The target was NFATC2-interacting protein, or possibly one domain of it: MRKSEPLQSVVDHMATHLGVSPSRILLLFGETELSPTATPRTLKLGVADIIDCVVLASSPEATETSQQLQLRVQGKEKHQTLQVSLSQDSPLKTLMSHYEEAMGLSGQKLSFFFDGTKLSGRELPADLGMESGDLIEVWG

The starting antibody Fv, with its heavy (H:) and light (L:) chains each numbered sequentially, was: VH: QVQLVQSGAEVKKPGSSVKVSCKASGGSFGNGSVSWVRQAPGQGLEWMGGILVEIGAANYAQKFQGRVTITADESSAYMELSSLRSEDTAVYYCATKDPSILPSGLAYWGQGTLVTVSS VL: DIQMTQSPSTLSASVGDRVTITCRASQNIYSNVAWYQQKPGKAPNLLIYKASRLHTGVPSRFSGSGSGTEFTLTISSLQPDDLATYYCQQRFDKPTFGQGTKVEVK

Modelled complex:
Amino acid sequence: MRKSEPLQSVVDHMATHLGVSPSRILLLFGETELSPTATPRTLKLGVADIIDCVVLASSPEATETSQQLQLRVQGKEKHQTLQVSLSQDSPLKTLMSHYEEAMGLSGQKLSFFFDGTKLSGRELPADLGMESGDLIEVWG
Amino acid sequence: QVQLVQSGAEVKKPGSSVKVSCKASGGSFGNGSVSWVRQAPGQGLEWMGGILVEIGAANYAQKFQGRVTITADESSAYMELSSLRSEDTAVYYCATKDPSILPSGLAYWGQGTLVTVSS
Amino acid sequence: DIQMTQSPSTLSASVGDRVTITCRASQNIYSNVAWYQQKPGKAPNLLIYKASRLHTGVPSRFSGSGSGTEFTLTISSLQPDDLATYYCQQRFDKPTFGQGTKVEVK
């Protein structure tokens, strides 16, 4: 791990390896909880230092935002359609980024529409009343 | 809130084209969409297509693909149907959603435009 | 295209009756249904969107229910003003309407 790289990369790696949400991962150095936004450089960690990984029984965020939605994201062509799982309290930017990466369209200026209204990416599905099966249309 | 005002009735001959306009009274469509729906005499409602006004992106029902063209500017939308047949005799409506409600159905409808196709 | 099949085609009922209109989709459309009321010579009016959500100003005697492939519009106590043709519309993909249900008073 690079000394300037945030510990979030460690959290993400451990979450994948353990098959749990990243929000269930707690990093400790000794008895001190480490922020995922901190870097080994700012914490003065060396290559021989040991970071403990604790898996929480439940995610604090998941306890408050329990629902996953299955949203349909559709581009101009039929092969540019993707079903995305998203928490009702996750910003739609997350879905937009996922779609762009999955379709190999990163770097293109894409516009996302829900029910004919352009999405900024800052919206939450819960605030828009989104439900599973809802369609997001993509144009570029 | 927004009233949709459509162009007047038209009588057309088979093989010709018709262009129906729809204007947002007192404002613009904003970043919304406009749908076109028709109804033949004594028949049900039939969606023809719609347009995302901001970007001019139109989508059409397969039945009308190739014969219908939908366009829009900030305050007006247009539907042009070509190669008219007597079966195209209908009232043509424009409609839009309530922009304050997501998701919404078609909350605002124009008064309808009767297009009669007769030889 | 997704087909929407309404039943019945015509319904005769008395003032005060509970009226139920059914709409079936040819595939799972989740809750992506709207219901419209149309009186003779008038444009349609939106009643229900997203299967069960009442549009502003619609009387509370109207309600919608269902998900997946089967949807119902209910009028809890029919009023004279409710004499109309009712349409369902799927909004899951390119919208399509049901063929309509004409409600008449005995």
């Amino acid at each position: 791990m690079r000394k300037s790289e945030p510990l979030q990369s460690v959290v993400d790696h451990m979450a994948t390896h353990l098959g749990v949400s990243p929000s269930r991962i707690l990093l400790l150095f000794g008895e001190t909880e480490l922020s995922p936004t901190a870097t080994p450089r700012t914490l003065k960690l060396g290559v021989a230092d040991i970071i403990d990984c604790v898996v929480l029984a439940s995610s604090p965020e998941a306890t408050e935002t329990s629902q996953q939605l299955q949203l349909r994201v559709q581009g101009k062509e039929k092969h540019q359609t993707l079903q995305v799982s998203l928490s009702q309290d996750s910003p739609l930017k997350t879905l937009m980024s996922h779609y762009e990466e999955a379709m190999g369209l990163s770097g293109q200026k894409l516009s996302f529409f829900f029910d004919g209204t352009k999405l900024s990416g800052r919206e939450l599905p819960a605030d828009l009343g989104m439900e599973s099966g809802d369609l997001i249309e993509v144009w570029g | 809130q927004v009233q949709l005002v459509q162009s007047g009735a038209e009588v057309k001959k088979p093989g010709s084209s018709v262009k129906v306009s729809c204007k947002a009274s007192g404002g613009s469509f904003g970043n919304g969409s406009v749908s076109w729906v028709r109804q033949a005499p004594g028949q049900g409602l039939e969606w023809m297509g719609g347009i995302l006004v901001e970007i001019g992106a139109a989508n059409y029902a397969q039945k009308f693909q190739g014969r219908v063209t939908i366009t829009a500017d900030e305050s007006s939308a247009y539907m042009e149907l070509s190669s008219l047949r007597s079966e195209d005799t209908a009232v043509y409506y424009c409609a839009t959603k309530d922009p304050s409600i997501l998701p919404s159905g078609l909350a605002y409808w124009g008064q309808g435009t009767l297009v009669t196709v007769s030889s | 295209d997704i087909q929407m099949t309404q039943s019945p085609s015509t319904l005769s009922a008395s003032v005060g009756d509970r009226v139920t209109i059914t709409c079936r989709a040819s595939q799972n459309i989740y809750s992506n249904v709207a219901w419209y009321q149309q009186k003779p010579g008038k444009a349609p009016n939106l009643l229900i969107y997203k299967a069960s959500r009442l549009h502003t100003g619609v009387p509370s005697r109207f309600s919608g229910s269902g998900s997946g492939t089967e949807f119902t519009l209910t009028i809890s106590s029919l009023q004279p003003d409710d004499l109309a043709t009712y349409y369902c519309q799927q909004r899951f993909d390119k919208p399509t309407f049901g063929q309509g249900t004409k409600v008449e008073v005995k």

All structures and effects on binding here came from computational prediction, and none was measured.

The first mutant carried L:R53G, at a CDR-L2 arginine that formed a salt bridge with the target's Glu131. With this change in place, the binder was predicted to fall far short of the starting design, which remained the reference. No reliable pose emerged. Glycine has no side chain to reach the glutamate, so the lost charge pair was a likely cause.

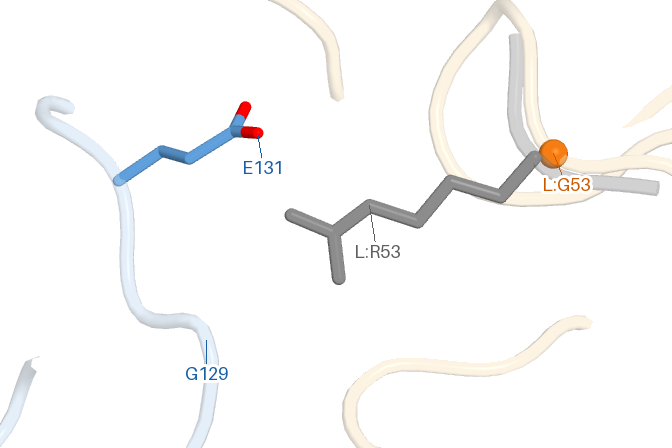
L:R53G near the target's Gly129 and Glu131, with the old side chain gray, the new one orange and target residues blue. These views use one predicted model apiece and draw its polar contacts as dashes; only those that persist from model to model count as bonds in the text.

The next mutant combined H:N31T, H:S104N and L:K50Y. H:Asn31 grazed the target's Gly116 and Thr117, H:Ser104 made a backbone hydrogen bond to its Asp115, and L:Lys50 lay against its Glu131 while pairing with Asp134. These changes left the predicted hold far looser than the reference's. The complex could not be modelled with confidence. Removing a positive charge beside acidic residues may have hurt, though the changes could not be judged separately.

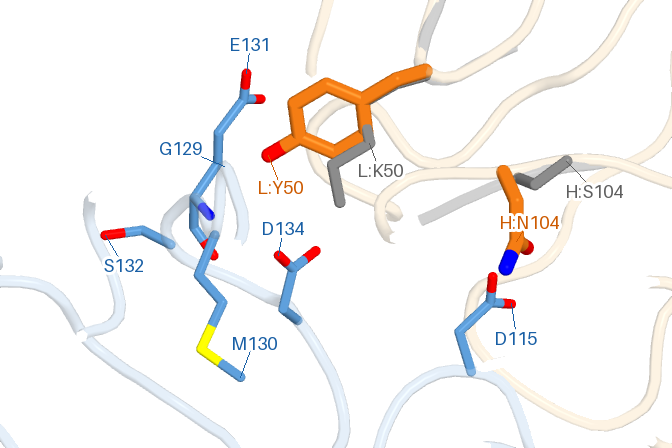
L:K50Y and H:S104N, laid onto the earlier pose, with the target's Asp115, Glu131 and Asp134.

H:S33H, L:Y30T and L:K50V came together. H:Ser33 brushed the target's Gly116, L:Tyr30 rested on its Ser132 and Gly133, and L:Lys50 met its Glu131 and Asp134. Against the target, this form performed far worse than the reference in the prediction. Its placement was uncertain. The lysine's charge was again missing, but losing the tyrosine's broad ring or adding a histidine could also have mattered.

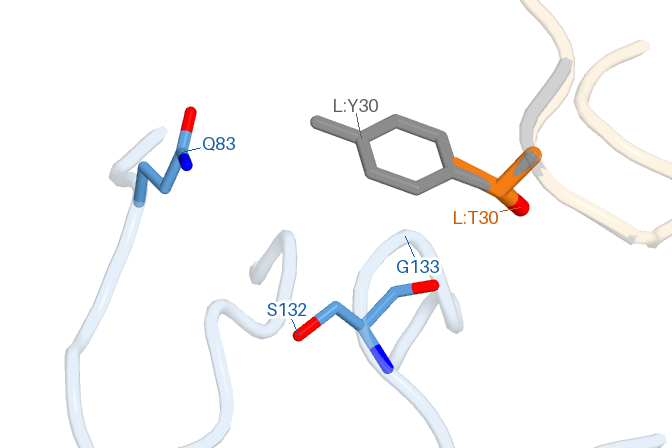
L:Y30T, laid onto the earlier pose, with the target's Gln83, Ser132 and Gly133.

H:S104D changed only the CDR-H3 serine whose backbone bonded to the target's Asp115. This variant was computed to perform far worse than the reference, and it gave no dependable pose. A carboxylate placed so near Asp115 would probably repel it.

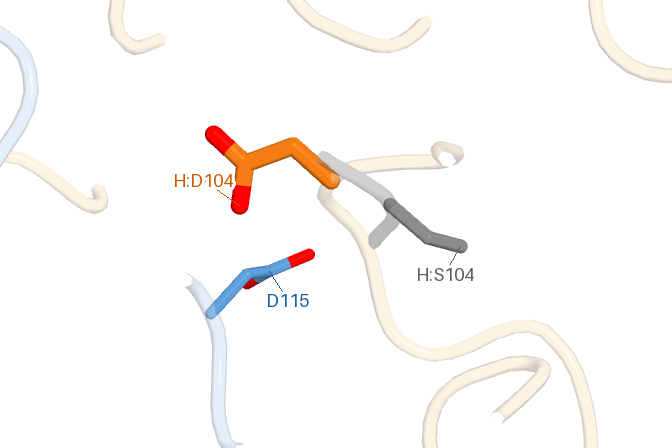
H:S104D beside the target's Asp115.

H:S104T replaced the same serine, again at the backbone bond to the target's Asp115. With threonine in place, the binder was predicted to outbind the reference, and it became the new reference. The bond persisted, so the contacts did not explain the gain. Threonine's branched side chain may have steadied the loop while keeping a small, neutral hydroxyl.

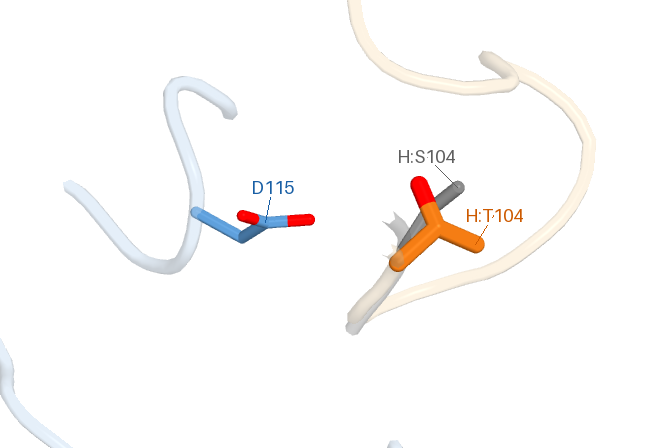
H:S104T next to the target's Asp115.

H:T104N then exchanged that threonine, still bonded through its backbone to the target's Asp115. The change left the modelled hold looser than the reference's. Asparagine made the same bond, which suggested that side-chain shape mattered too: the longer amide perhaps suited the loop less well.

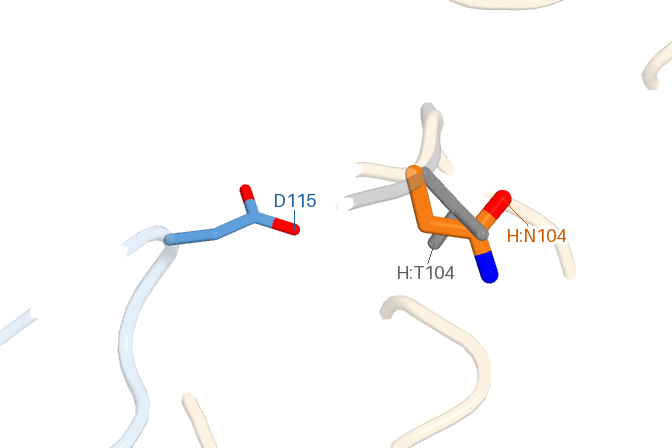
H:T104N and the target's Asp115, with the old binder laid onto the new pose.

The following mutant carried H:L52I, H:K97R and H:P103G. H:Leu52 in CDR-H2 sat against the target's Phe113, Gly116 and Trp139. In CDR-H3, H:Lys97 touched the target's Asp115, and H:Pro103 touched its Phe114 and Asp115. This form was predicted to perform better than the reference, and all three changes were carried forward.

H:Ile52 kept the leucine's partners. H:Arg97 formed a salt bridge with Asp115 and hydrogen bonds to its backbone and to the target's Thr117, while H:Gly103 bonded to Asp115 through its own backbone. Arginine offers more hydrogen-bond donors than lysine, and glycine has the backbone NH that proline lacks, so a fuller network around Asp115 plausibly helped, although no change was tested alone. Meanwhile, H:Glu54 lost its salt bridge to the target's Lys118, and H:Leu102 drew away from Asp115 and Thr117.

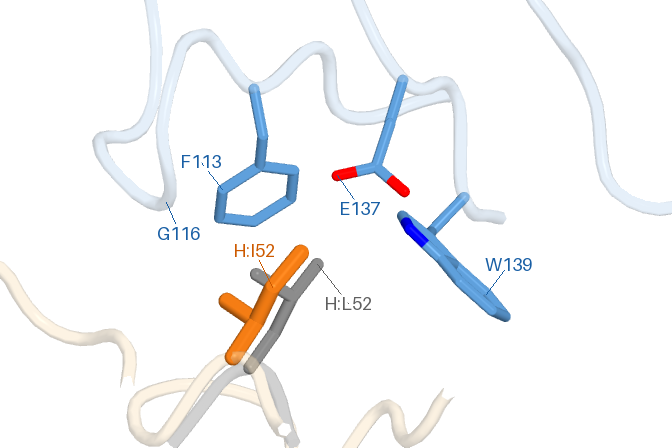
H:L52I among the target's Phe113, Gly116, Glu137 and Trp139.

L:R91V replaced a CDR-L3 arginine that paired with the target's Asp115. The variant was expected to perform far worse than the reference. No trustworthy pose was found. Valine is short and uncharged, and H:Arg97 apparently could not make up for the missing salt bridge.

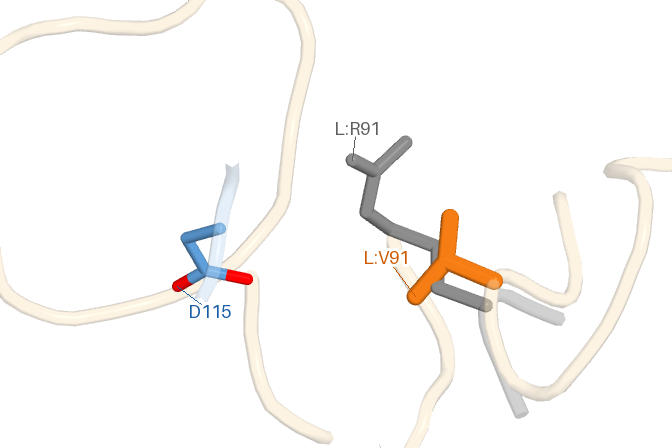
L:R91V near the target's Asp115.

H:I52L was paired with H:G103N. The isoleucine contacted the target's Phe113, Gly116 and Trp139, and the glycine's backbone bonded to its Asp115. With these changes, the modelled binder appeared to underperform the reference. H:Leu52 kept the aromatic contacts but lost Gly116. H:Asn103 retained the backbone bond, touched the target's Phe114 and hydrogen-bonded to its Asp134. The added contacts brought no net benefit, perhaps because leucine fitted less snugly or the loop preferred glycine's freedom.

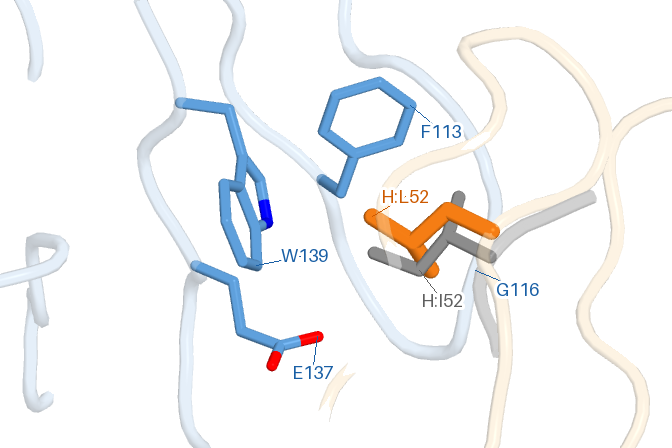
H:I52L with the target's Phe113, Gly116, Glu137 and Trp139.

Another mutant joined H:N31R to L:F92M. H:Asn31 by now made a backbone hydrogen bond to the target's Thr117, while L:Phe92 lay against its Arg72 and bonded to it through the backbone. The pair left the predicted hold looser than the reference's. All these contacts survived, so the cause was unclear. A flexible methionine may simply be a poorer partner for arginine than an aromatic ring.

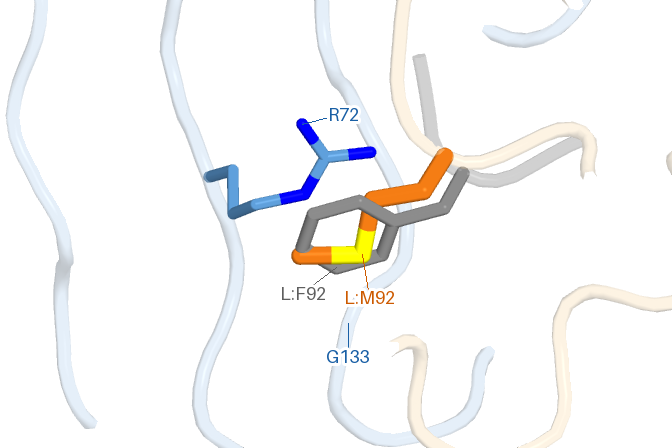
L:F92M beside the target's Arg72 and Gly133.

L:K50N and L:D93S altered the lysine paired with the target's Asp134 and an aspartate at the fringe of its Arg72. This form performed far worse than the reference in the model. L:Asn50 touched the target's Glu131 but offered no salt bridge, and L:Ser93 stayed marginal. The lost charge pair was the likelier cause, since every mutant lacking L:Lys50 fared badly, though always alongside other changes.

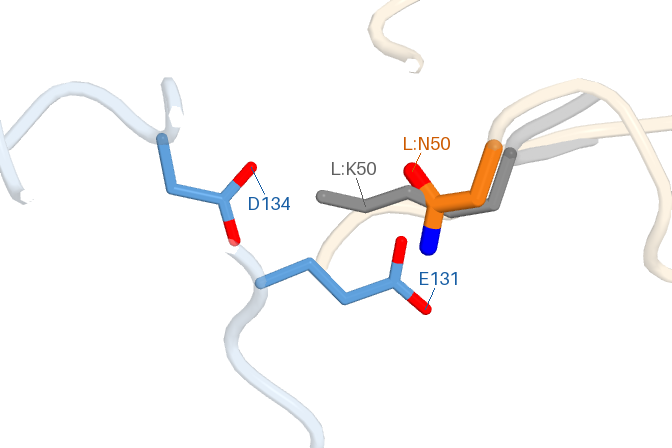
L:K50N with the target's Glu131 and Asp134.

H:A57W, H:A58K and H:G103R were introduced together. H:Ala57 rested on the target's Trp139, H:Ala58 only skimmed it, and H:Gly103 bonded to its Asp115. The variant was predicted to perform far worse than the reference.

Yet H:Trp57 spread across the target's Gly75, Glu137, Val138 and Trp139. H:Arg103 kept the backbone bond, reached the target's Phe114 and Gly129, and formed salt bridges with its Glu131 and Asp134. L:Ser31 also gained a hydrogen bond to Glu131, while H:Lys58 made no lasting contact. The contacts did not account for the drop. The bulky residues may have strained the fit, or H:Arg103 may have competed for acids already served by the light chain.

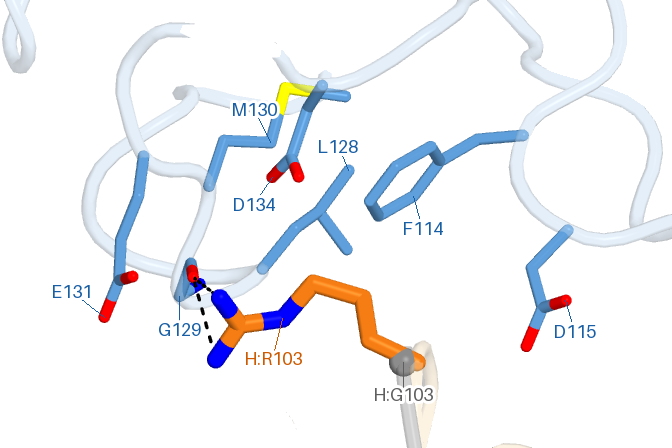
H:G103R with the target's Phe114, Asp115, Gly129, Glu131 and Asp134.

H:V34I altered a CDR-H1 valine that had no consistent contact with the target. With it in place, the binder was predicted roughly to match the reference, which was retained. Isoleucine also stayed clear of the target, so its extra carbon probably had little to influence.

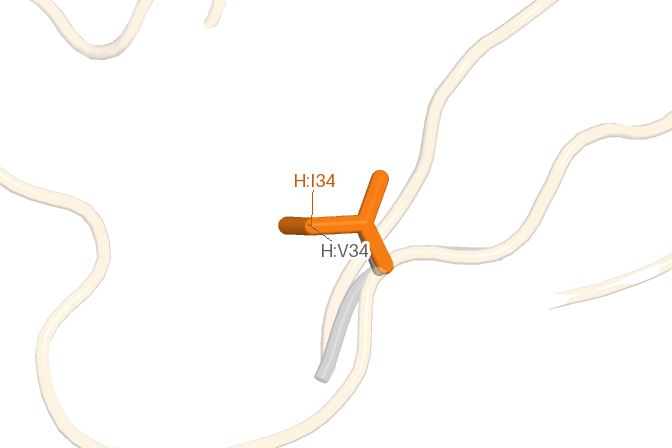
H:V34I, with no target residue close enough to be drawn.

H:S33I was combined with H:L102P. The serine lightly touched the target's Asp115 and Gly116, and the leucine now lay against its Phe114 and Leu128. These changes left the computed hold tighter, and the mutant became the reference. H:Ile33 settled against Asp115 and Gly116, while H:Pro102 kept Phe114 but gave up Leu128. Isoleucine may have filled a gap and proline may have stiffened CDR-H3, but their contributions were not separated.

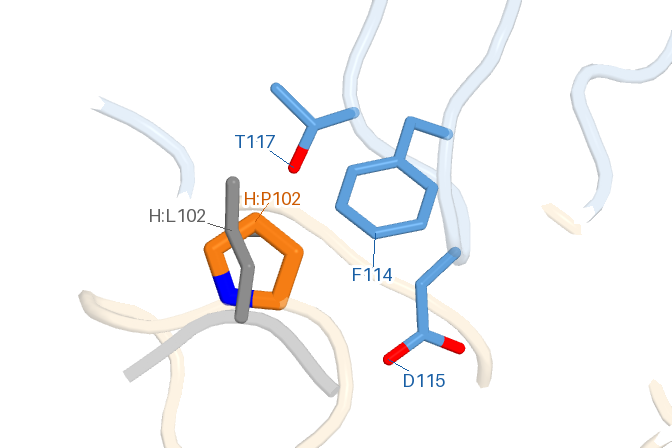
H:L102P with the target's Phe114, Asp115 and Thr117, the old binder laid onto the new pose.

H:R97E, L:R91H and L:F92D replaced both arginines paired with the target's Asp115, one of them also bonded to Thr117, and the phenylalanine on its Arg72. This form was predicted to perform far worse than the reference. It yielded no credible pose. Trading the arginines for an acid and a mostly neutral histidine probably turned attraction to Asp115 into repulsion, and the aromatic contact was removed as well.

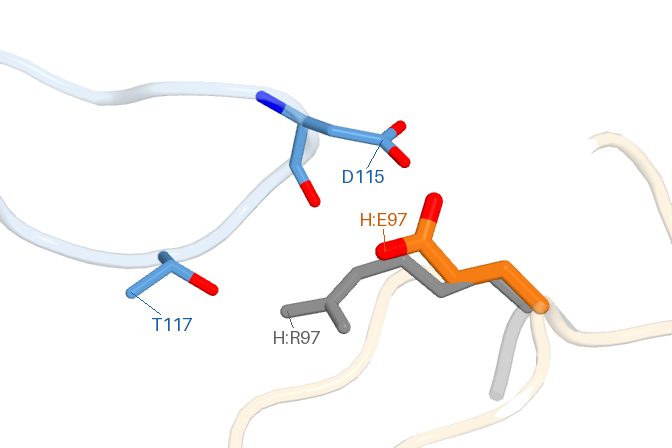
H:R97E, laid onto the earlier pose, with the target's Asp115 and Thr117.

The best design overall carried H:S33I, H:L52I, H:K97R, H:L102P, H:P103G and H:S104T. It had a confidently modelled interface and was predicted to bind far better than the start: VH: QVQLVQSGAEVKKPGSSVKVSCKASGGSFGNGIVSWVRQAPGQGLEWMGGIIVEIGAANYAQKFQGRVTITADESSAYMELSSLRSEDTAVYYCATRDPSIPGTGLAYWGQGTLVTVSS VL: DIQMTQSPSTLSASVGDRVTITCRASQNIYSNVAWYQQKPGKAPNLLIYKASRLHTGVPSRFSGSGSGTEFTLTISSLQPDDLATYYCQQRFDKPTFGQGTKVEVK

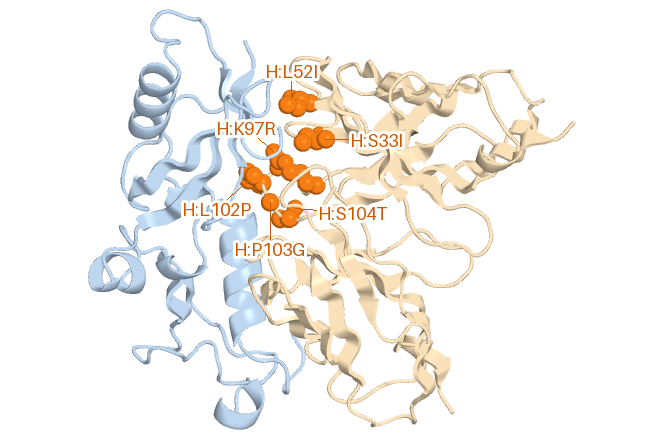
The final complex, with the target pale blue, the binder pale orange and side chains that differ from the start as orange spheres.

The predictions favored a binder that surrounded the target's Asp115 with positive charges and hydrogen-bond donors, supplied by L:Arg91, H:Arg97 and the backbone of H:Gly103. They also favored L:Arg53 and L:Lys50 opposite the target's Glu131 and Asp134. Single changes supported the roles of L:Arg53 and L:Arg91, and showed threonine to be the best residue tried at H:104.

The remaining preferences rested on combined changes or modelled contacts. Aliphatic H:Ile52, H:Ile55 and H:Ala57 covered the target's Phe113 and Trp139 patch, H:Ile33 met its Asp115 and Gly116, and H:Pro102 met its Phe114. Aromatic L:Tyr30 lay on the target's Ser132 and Gly133, and L:Phe92 on its Arg72. The predictions argued against placing acids near Asp115, removing the light chain's positive charges at the interface, or enlarging H:57 and H:103 merely to add contacts.